Q: The target is a DUF4192 family protein from Corynebacterium: MTTELAKGYEHYLDRIARGEVTTTKFDQPALEQLAEYVAHTECRDLFFDRTPNKLEGQAWETIASQADSAHVRANAWCLAAFHTTEHKTIPHYIAMAQRAVPDHSLANMMSRIYEIATPYGFAHALARGGRSARELFEGRGFVLGLPTVTS

The starting nanobody, numbered sequentially, is: QVQLQESGGGLVQAGGSLRLSCAASGQTSSIDVVGWFRQAPGKEREFVALIFLEFGVTYYADSVQGRFTISRDNAETTVYLQMNSLKPEDTAVYYCAANLKGSTTKALEFDYWGQGTQVTVSS

Predicted starting complex, target first:
């Protein structure tokens, strides 16, 4: 994945977060391409370098409920957990990820953080992990090979 | 099986710094999380810091946030605890702990522990 491709999908997530995309009609091709990116650990981790946002979380919930791949569903459930504004719902999203992929490492880590963190601490730790992943990716000049979505 | 060995403890004056090391041996490629804990005389063992190796997420107890930094050597299975601005209240035996992939999901339950290293901060 090139930096330009990642920026393009971050812009779509930004539009969702600002309420510029109606919550009842997400762009299905864009969601399918996000699903393909989130299947890759490096891209998944970049998606945590954001501020939690309820509308953005709904996009990840939609991806999680419709994706064919269990690994994509689990990763998307974890991103939904990061974005929820209701701290008490985090265990539900984590459990959905663990049901999709038993022993899912990201879900297990988030479960452990949830047990000890305040709501701010939970989101802040994960966002820092995403920032660190971005800095590593951009600092190394690392290029991810992601499929081009054709429709 | 994993064995953990702490080092770097000692005596330091308040305001000073120490760097603790946690060296792992055995089946180290399976480690997914390393933590630091401490226990002062007559007190319960308390959480200090965690690092999750897969995602690089760190988390700190409030009492050490901003003063302590947990990190690791990329090529090795050594985890560090850099302790700055030390206070007499930081005096304790410091333990490193680790879990392997697929172990318990309880946040403060660890399967593997080191023997501890003493840190003493004088006024």
């Amino acid at each position: 994945m090139t930096t330009e491709l990642a920026k393009g999908y971050e812009h779509y997530l930004d539009r969702i977060a600002r309420g510029e995309v109606t919550t009842t009609k997400f762009d299905q091709p864009a969601l399918e391409q996000l699903a393909e990116y989130v299947a890759h650990t490096e891209c998944r981790d970049l998606f945590f370098d954001r501020t939690p946002n309820k509308l953005e979380g709904q996009a990840w919930e939609t991806i999680a409920s419709q994706a064919d791949s269990a690994h994509v569903r689990a990763n998307a459930w974890c991103l939904a957990a990061f974005h929820t504004t209701e701290h008490k719902t985090i265990p539900h999203y984590i459990a959905m990820a663990q049901r999709a992929v038993p022993d899912h490492s990201l879900a297990n880590m988030m479960s452990r953080i949830y047990e000890i963190a305040t709501p701010y601490g939970f989101a802040h730790a994960l966002a820092r992990g995403g920032r660190s992943a971005r800095e590593l990716f951009e600092g190394r000049g690392f290029v991810l090979g992601l499929p081009t979505v054709t429709s | 099986q994993v064995q953990l060995q702490e080092s770097g403890g000692g005596l330091v004056q308040a305001g000073g710094s120490l760097r603790l090391s946690c060296a792992a041996s055995g089946q180290t490629s399976s480690i997914d999380v390393v933590g630091w804990f401490r226990q002062a005389p007559g007190k319960e063992r308390e959480f200090v810091a965690l690092i999750f190796l897969e995602f690089g997420v760190t988390y700190y107890a409030d009492s050490v946030q901003g003063r302590f930094t947990i990190s690791r050597d990329n090529a090795e299975t050594t985890v560090y605890l850099q302790m700055n601005s030390l206070k007499p209240e930081d005096t304790a035996v410091y333990y490193c702990a680790a879990n392997l992939k697929g172990s318990t999901t309880k946040a403060l339950e660890f399967d593997y522990w080191g023997q501890g290293t003493q840190v003493t901060v004088s006024s």

All structures and effects on binding here are predicted, not measured.

Binder L50, in CDR2, grazes target I116. How does the L50→I candidate bind compared with the starting design?

A: It is predicted to bind more tightly and becomes the parent, the design that further replacements build on. Isoleucine also just grazes I116, so the contacts don't explain the gain.

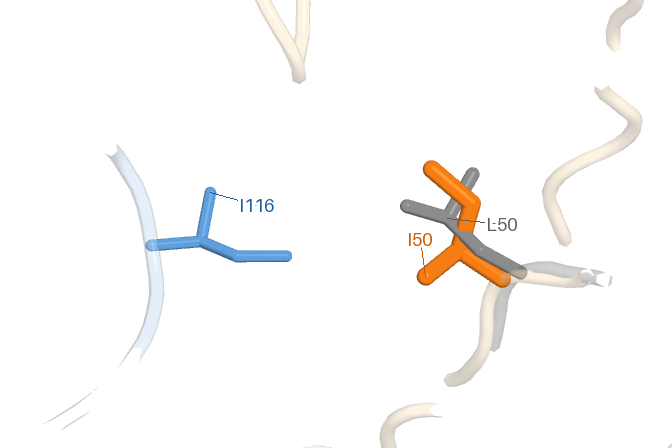
L50→I beside target I116, with the old side chain gray, the new one orange and target residues blue. Here and below, any dashes link polar atoms that lie close in one sampled model; only those that persist from model to model count as bonds in the text.

Q: Binder E109, in CDR3, brushes target R112. Is E109→P predicted to bind more strongly?

A: No, it appears far weaker, with no reliable placement on the target. Proline may distort the loop, and losing a negative charge near R112 may also matter.

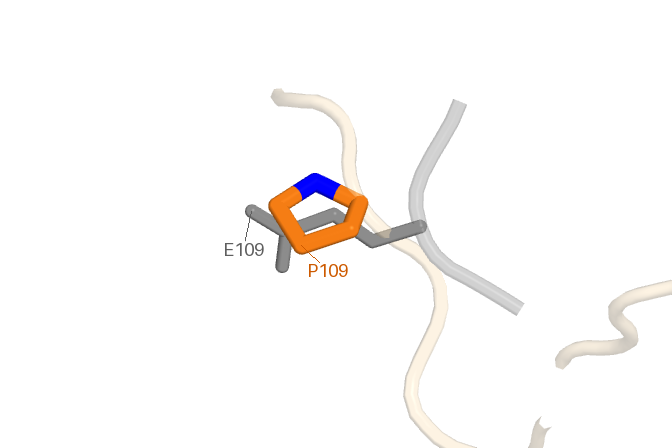
E109→P, with no target residue near enough to draw.

Q: Binder A107, in CDR3, rests against target R112 and E115, with a backbone hydrogen bond to E115. Would binding suffer with A107→V?

A: Yes, predicted binding suffers greatly, and no dependable complex emerges. Valine branches right beside the backbone, which may crowd this close approach to the target helix.

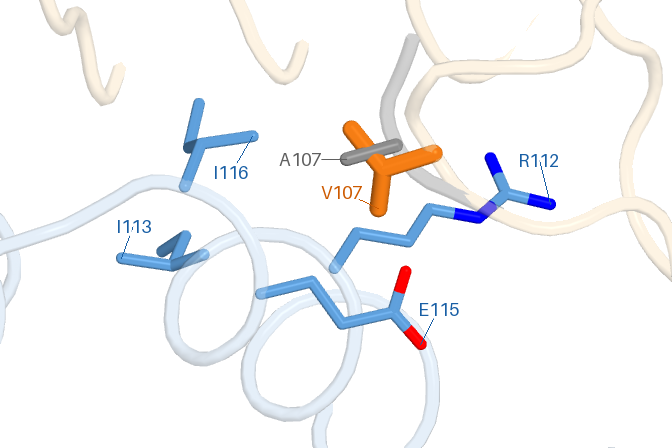
A107→V with target R112, I113, E115 and I116.

Q: Binder V57, in CDR2, contacts target M109, I113 and A125. How does V57→Y compare with the parent?

A: Modelled binding is tighter, and the replacement is kept. Tyrosine hydrogen-bonds to target D45 and lies against D45, M109, L126 and G129. Its ring probably suits the nonpolar patch while its hydroxyl reaches the acidic edge. Binder F55 shifts from target D45, F48 and M109 to T41, S105 and L106.

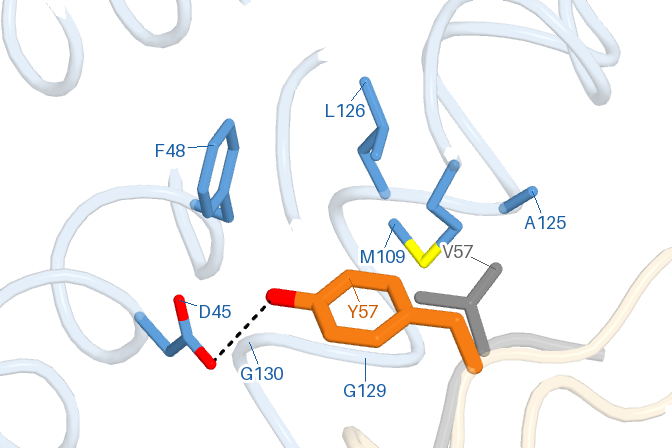
V57→Y with target residues including D45, M109, L126 and G129.

Q: Binder A107 still sits against target R112 and E115. Is A107→M predicted to strengthen binding?

A: No, it appears weaker, so alanine stays. Methionine contacts target R112 and I116 but loses both the packing and the backbone hydrogen bond with E115. That loss may outweigh a new salt bridge from binder D32 to target R112.

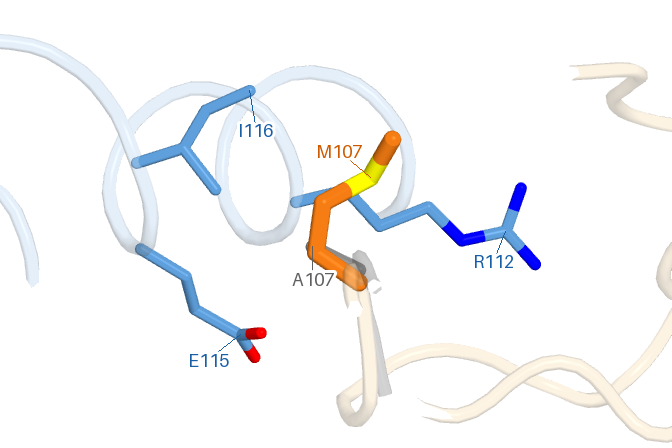
A107→M with target R112, E115 and I116.

Q: Binder N99, in CDR3, only just reaches target R112. Would N99→Q hurt binding?

A: No, predicted binding improves, making this candidate the parent. Glutamine is one carbon longer, which probably enables its new hydrogen bond to R112. Binder D32 also gains a salt bridge with that arginine, and binder A107 gains contact with target I116.

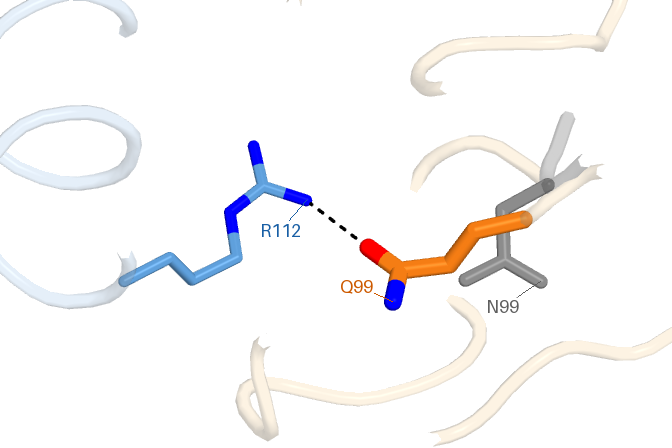
N99→Q with target R112.

Q: Binder A107 now touches target R112, E115 and I116. How does A107→M bind in this setting?

A: It is expected to bind about as well as the parent, which stays unchanged. Methionine keeps those contacts and the backbone hydrogen bond to E115. Target R112 loses its salt bridge with binder D32 but gains a backbone hydrogen bond with binder T105. Since this replacement is unfavorable alongside N99, binder Q99 seems to help the loop accommodate it.

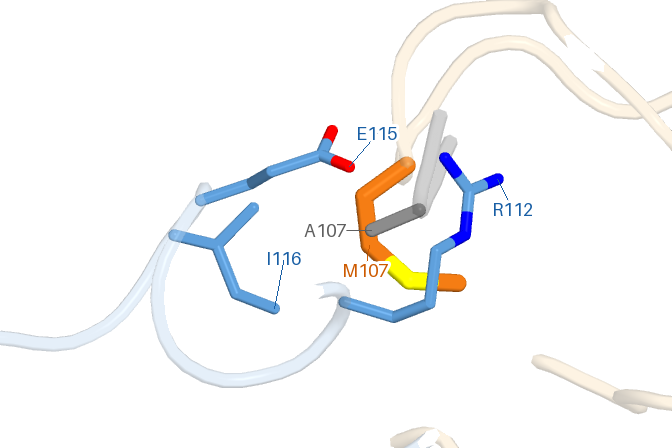
A107→M beside target R112, E115 and I116.

Q: Binder Y57 hydrogen-bonds to target D45 and covers the patch around M109, while binder A107 meets target R112, E115 and I116. Are Y57→L and A107→F together predicted to bind more strongly?

A: No, the candidate appears much weaker and has no trustworthy bound arrangement. Leucine lacks the hydroxyl, and phenylalanine may be too bulky, but their effects cannot be separated.

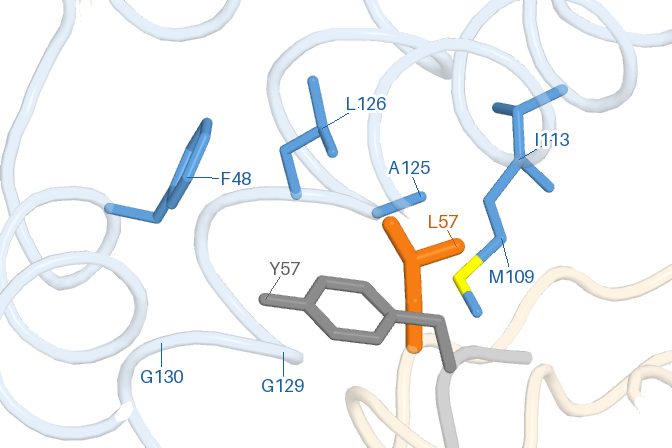
Y57→L with target residues including F48, M109 and L126.

Q: Binder Y59, in CDR2, lies against target I116, A117 and G121. Would binding suffer with Y59→E?

A: Yes, the predicted loss is large, and the binder's position becomes uncertain. The likely cause is exchanging an aromatic ring for a charge against a nonpolar surface.

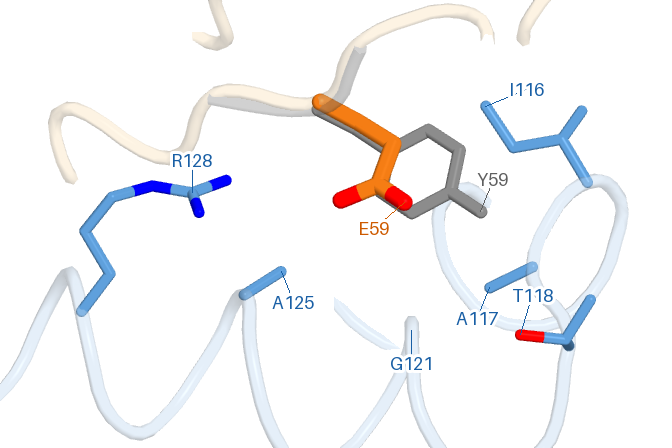
Y59→E laid onto the parent's pose, with target residues including I116, A117 and G121.

Q: Binder Y57 contacts target D45, M109, L126 and G129. How does the reversal Y57→V compare with the parent?

A: It binds far more weakly in the prediction. Valine touches target M109 and A125 but cannot hydrogen-bond to D45. Binder F55 moves back to D45, binder D32 loses its salt bridge to target R112, and binder T58 loses a backbone hydrogen bond to target R128. Tyrosine therefore seems to help organize the wider interface.

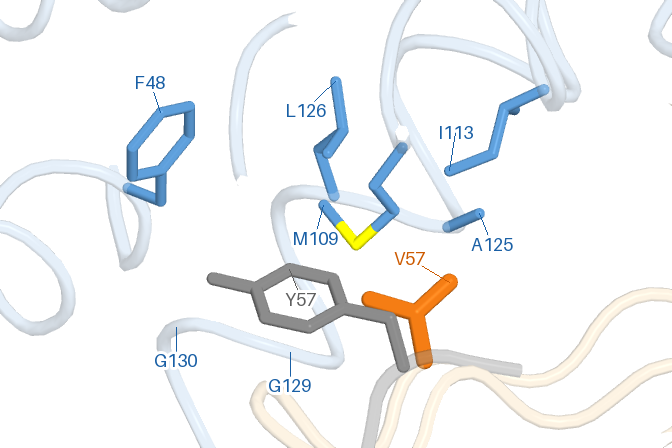
Y57→V with target residues including M109, A125 and L126.

Q: Binder F55, in CDR2, touches target S105 and L106, and binder A107 touches target R112, E115 and I116. Is F55→M with A107→M predicted to bind more strongly?

A: Yes, it appears stronger, and both replacements carry forward. M55 keeps the old contacts and adds target M109, while M107 preserves alanine's. Binder T105 gains a backbone hydrogen bond to target R112, though binder D32 loses its salt bridge and binder E54 its hydrogen bond to target S105. A107→M alone is about neutral in this parent, so F55→M probably supplies the gain, alone or in concert, perhaps by flexing to fit the helix.

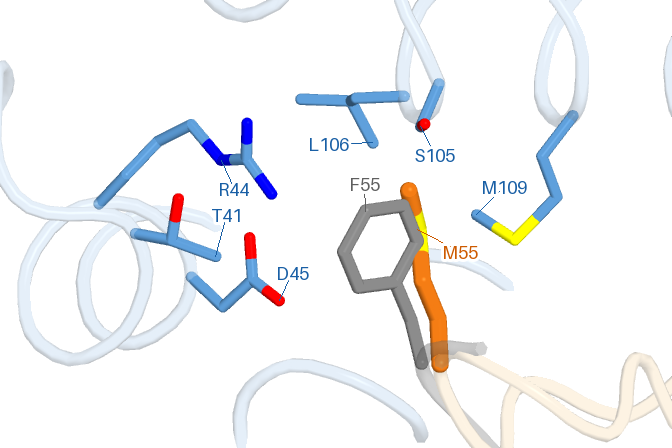
F55→M with target residues including S105, L106 and M109.

Q: Binder Y59 still covers target I116, A117 and G121. Would Y59→W hurt binding?

A: Yes, computed binding falls sharply, without a convincing docked structure. The larger ring system may not fit. Taken with the glutamate result, this suggests that both size and chemistry matter here.

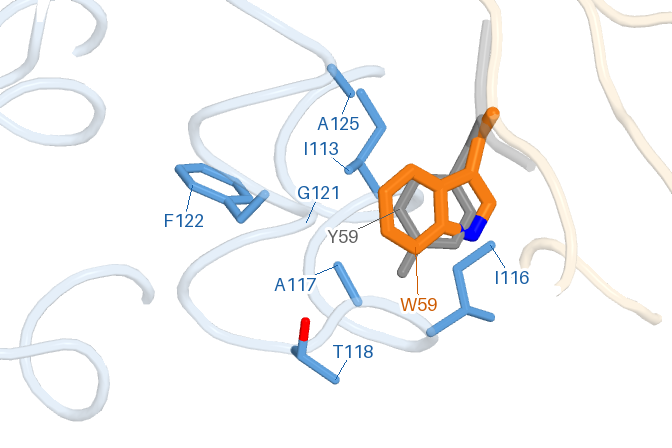
Y59→W with target residues including I116, A117 and G121.

Q: In CDR3, binder K106 skims target R112 and E115, and binder L108 leans on target I116. How does K106→Q with L108→F compare with the parent?

A: Predicted binding is much weaker, and no clear binding mode emerges. Phenylalanine might crowd I116, or losing lysine might unsettle the loop, but neither replacement is tested alone.

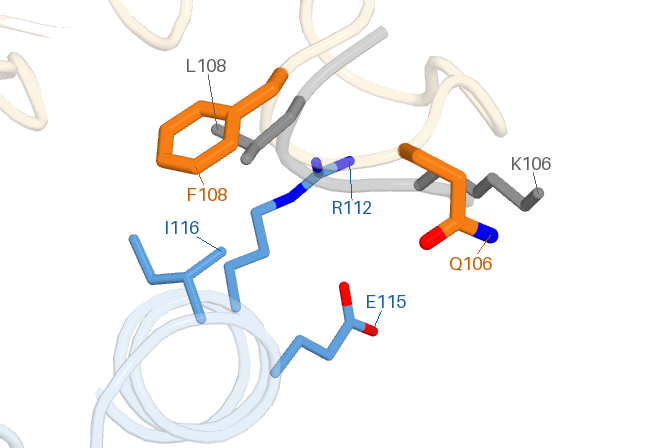
K106→Q and L108→F with target R112, E115 and I116.

Q: Binder M55 contacts target S105, L106 and M109. Is M55→Y predicted to bind more strongly?

A: No, it appears weaker. Tyrosine keeps S105 and L106 but trades M109 for target T41. Like phenylalanine, it seems less able than methionine to reach M109 when binder Y57 is present.

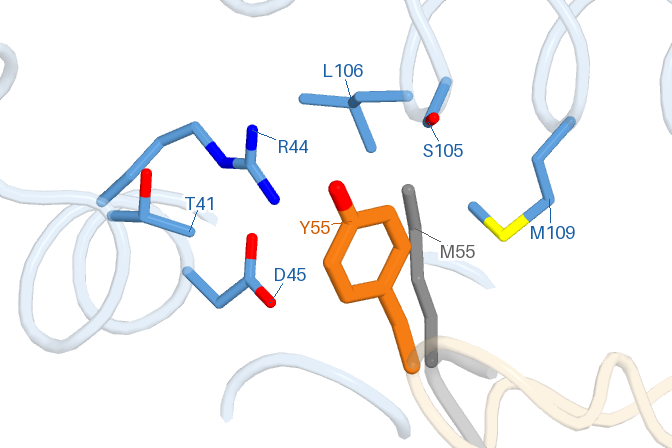
M55→Y with target residues including T41, S105, L106 and M109.

Q: Binder Y57 still hydrogen-bonds to target D45 and touches M109, L126 and G129. Would binding suffer with Y57→I?

A: Yes, severely according to the prediction, which cannot place the binder reliably. Like valine, isoleucine lacks the ring's reach and the hydroxyl, which probably explains the loss.

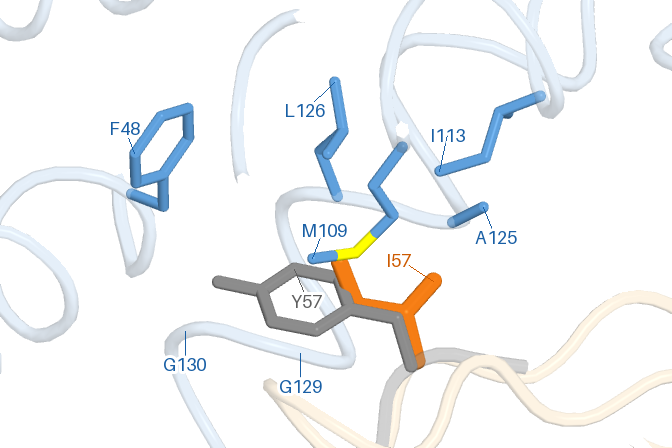
Y57→I with target residues including M109, L126 and G129.

Q: Which design comes out best overall?

A: The one carrying L50→I, F55→M, V57→Y, N99→Q and A107→M. It is predicted to bind far better than the start, with a confidently modelled interface.

Its sequence is: QVQLQESGGGLVQAGGSLRLSCAASGQTSSIDVVGWFRQAPGKEREFVAIIFLEMGYTYYADSVQGRFTISRDNAETTVYLQMNSLKPEDTAVYYCAAQLKGSTTKMLEFDYWGQGTQVTVSS

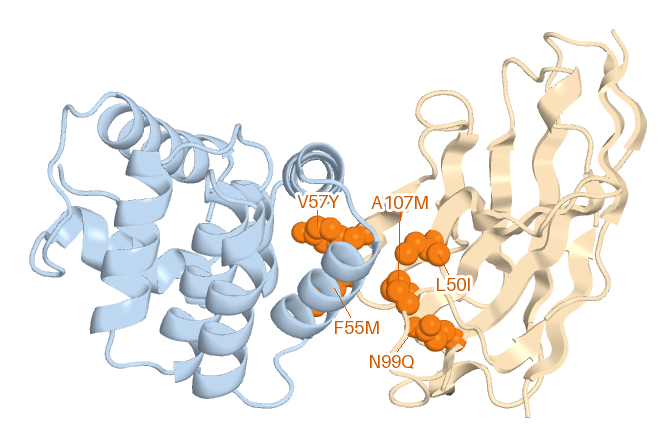
The final complex, with the target pale blue, the binder pale orange and side chains that differ from the start as orange spheres.

Q: What does this target want from a binder?

A: The predictions favor closely fitted nonpolar contacts along its helices, with hydrogen bonds to the charged residues around them. In CDR2, they favor tyrosine at 57 to reach target D45, tyrosine at 59 against target I116, A117 and G121, and flexible methionine at 55. Isoleucine is preferred to leucine at 50, for unclear reasons. Binder F52 contacts target M109, R112 and I113, and binder T58 and Y60 engage target R128, though none of these is varied.

In CDR3, they favor glutamine at 99 to hydrogen-bond with target R112, and a residue at 107 that preserves the backbone bond to target E115: alanine, or methionine once Q99 is present. Binder L108 supplies nonpolar contact with target I116.

They disfavor branched aliphatic residues at binder position 57, glutamate or tryptophan at 59, tyrosine at 55, valine at 107 and proline at 109. Phenylalanine at 107 or 108 and glutamine at 106 are suspect, but appear only in paired replacements.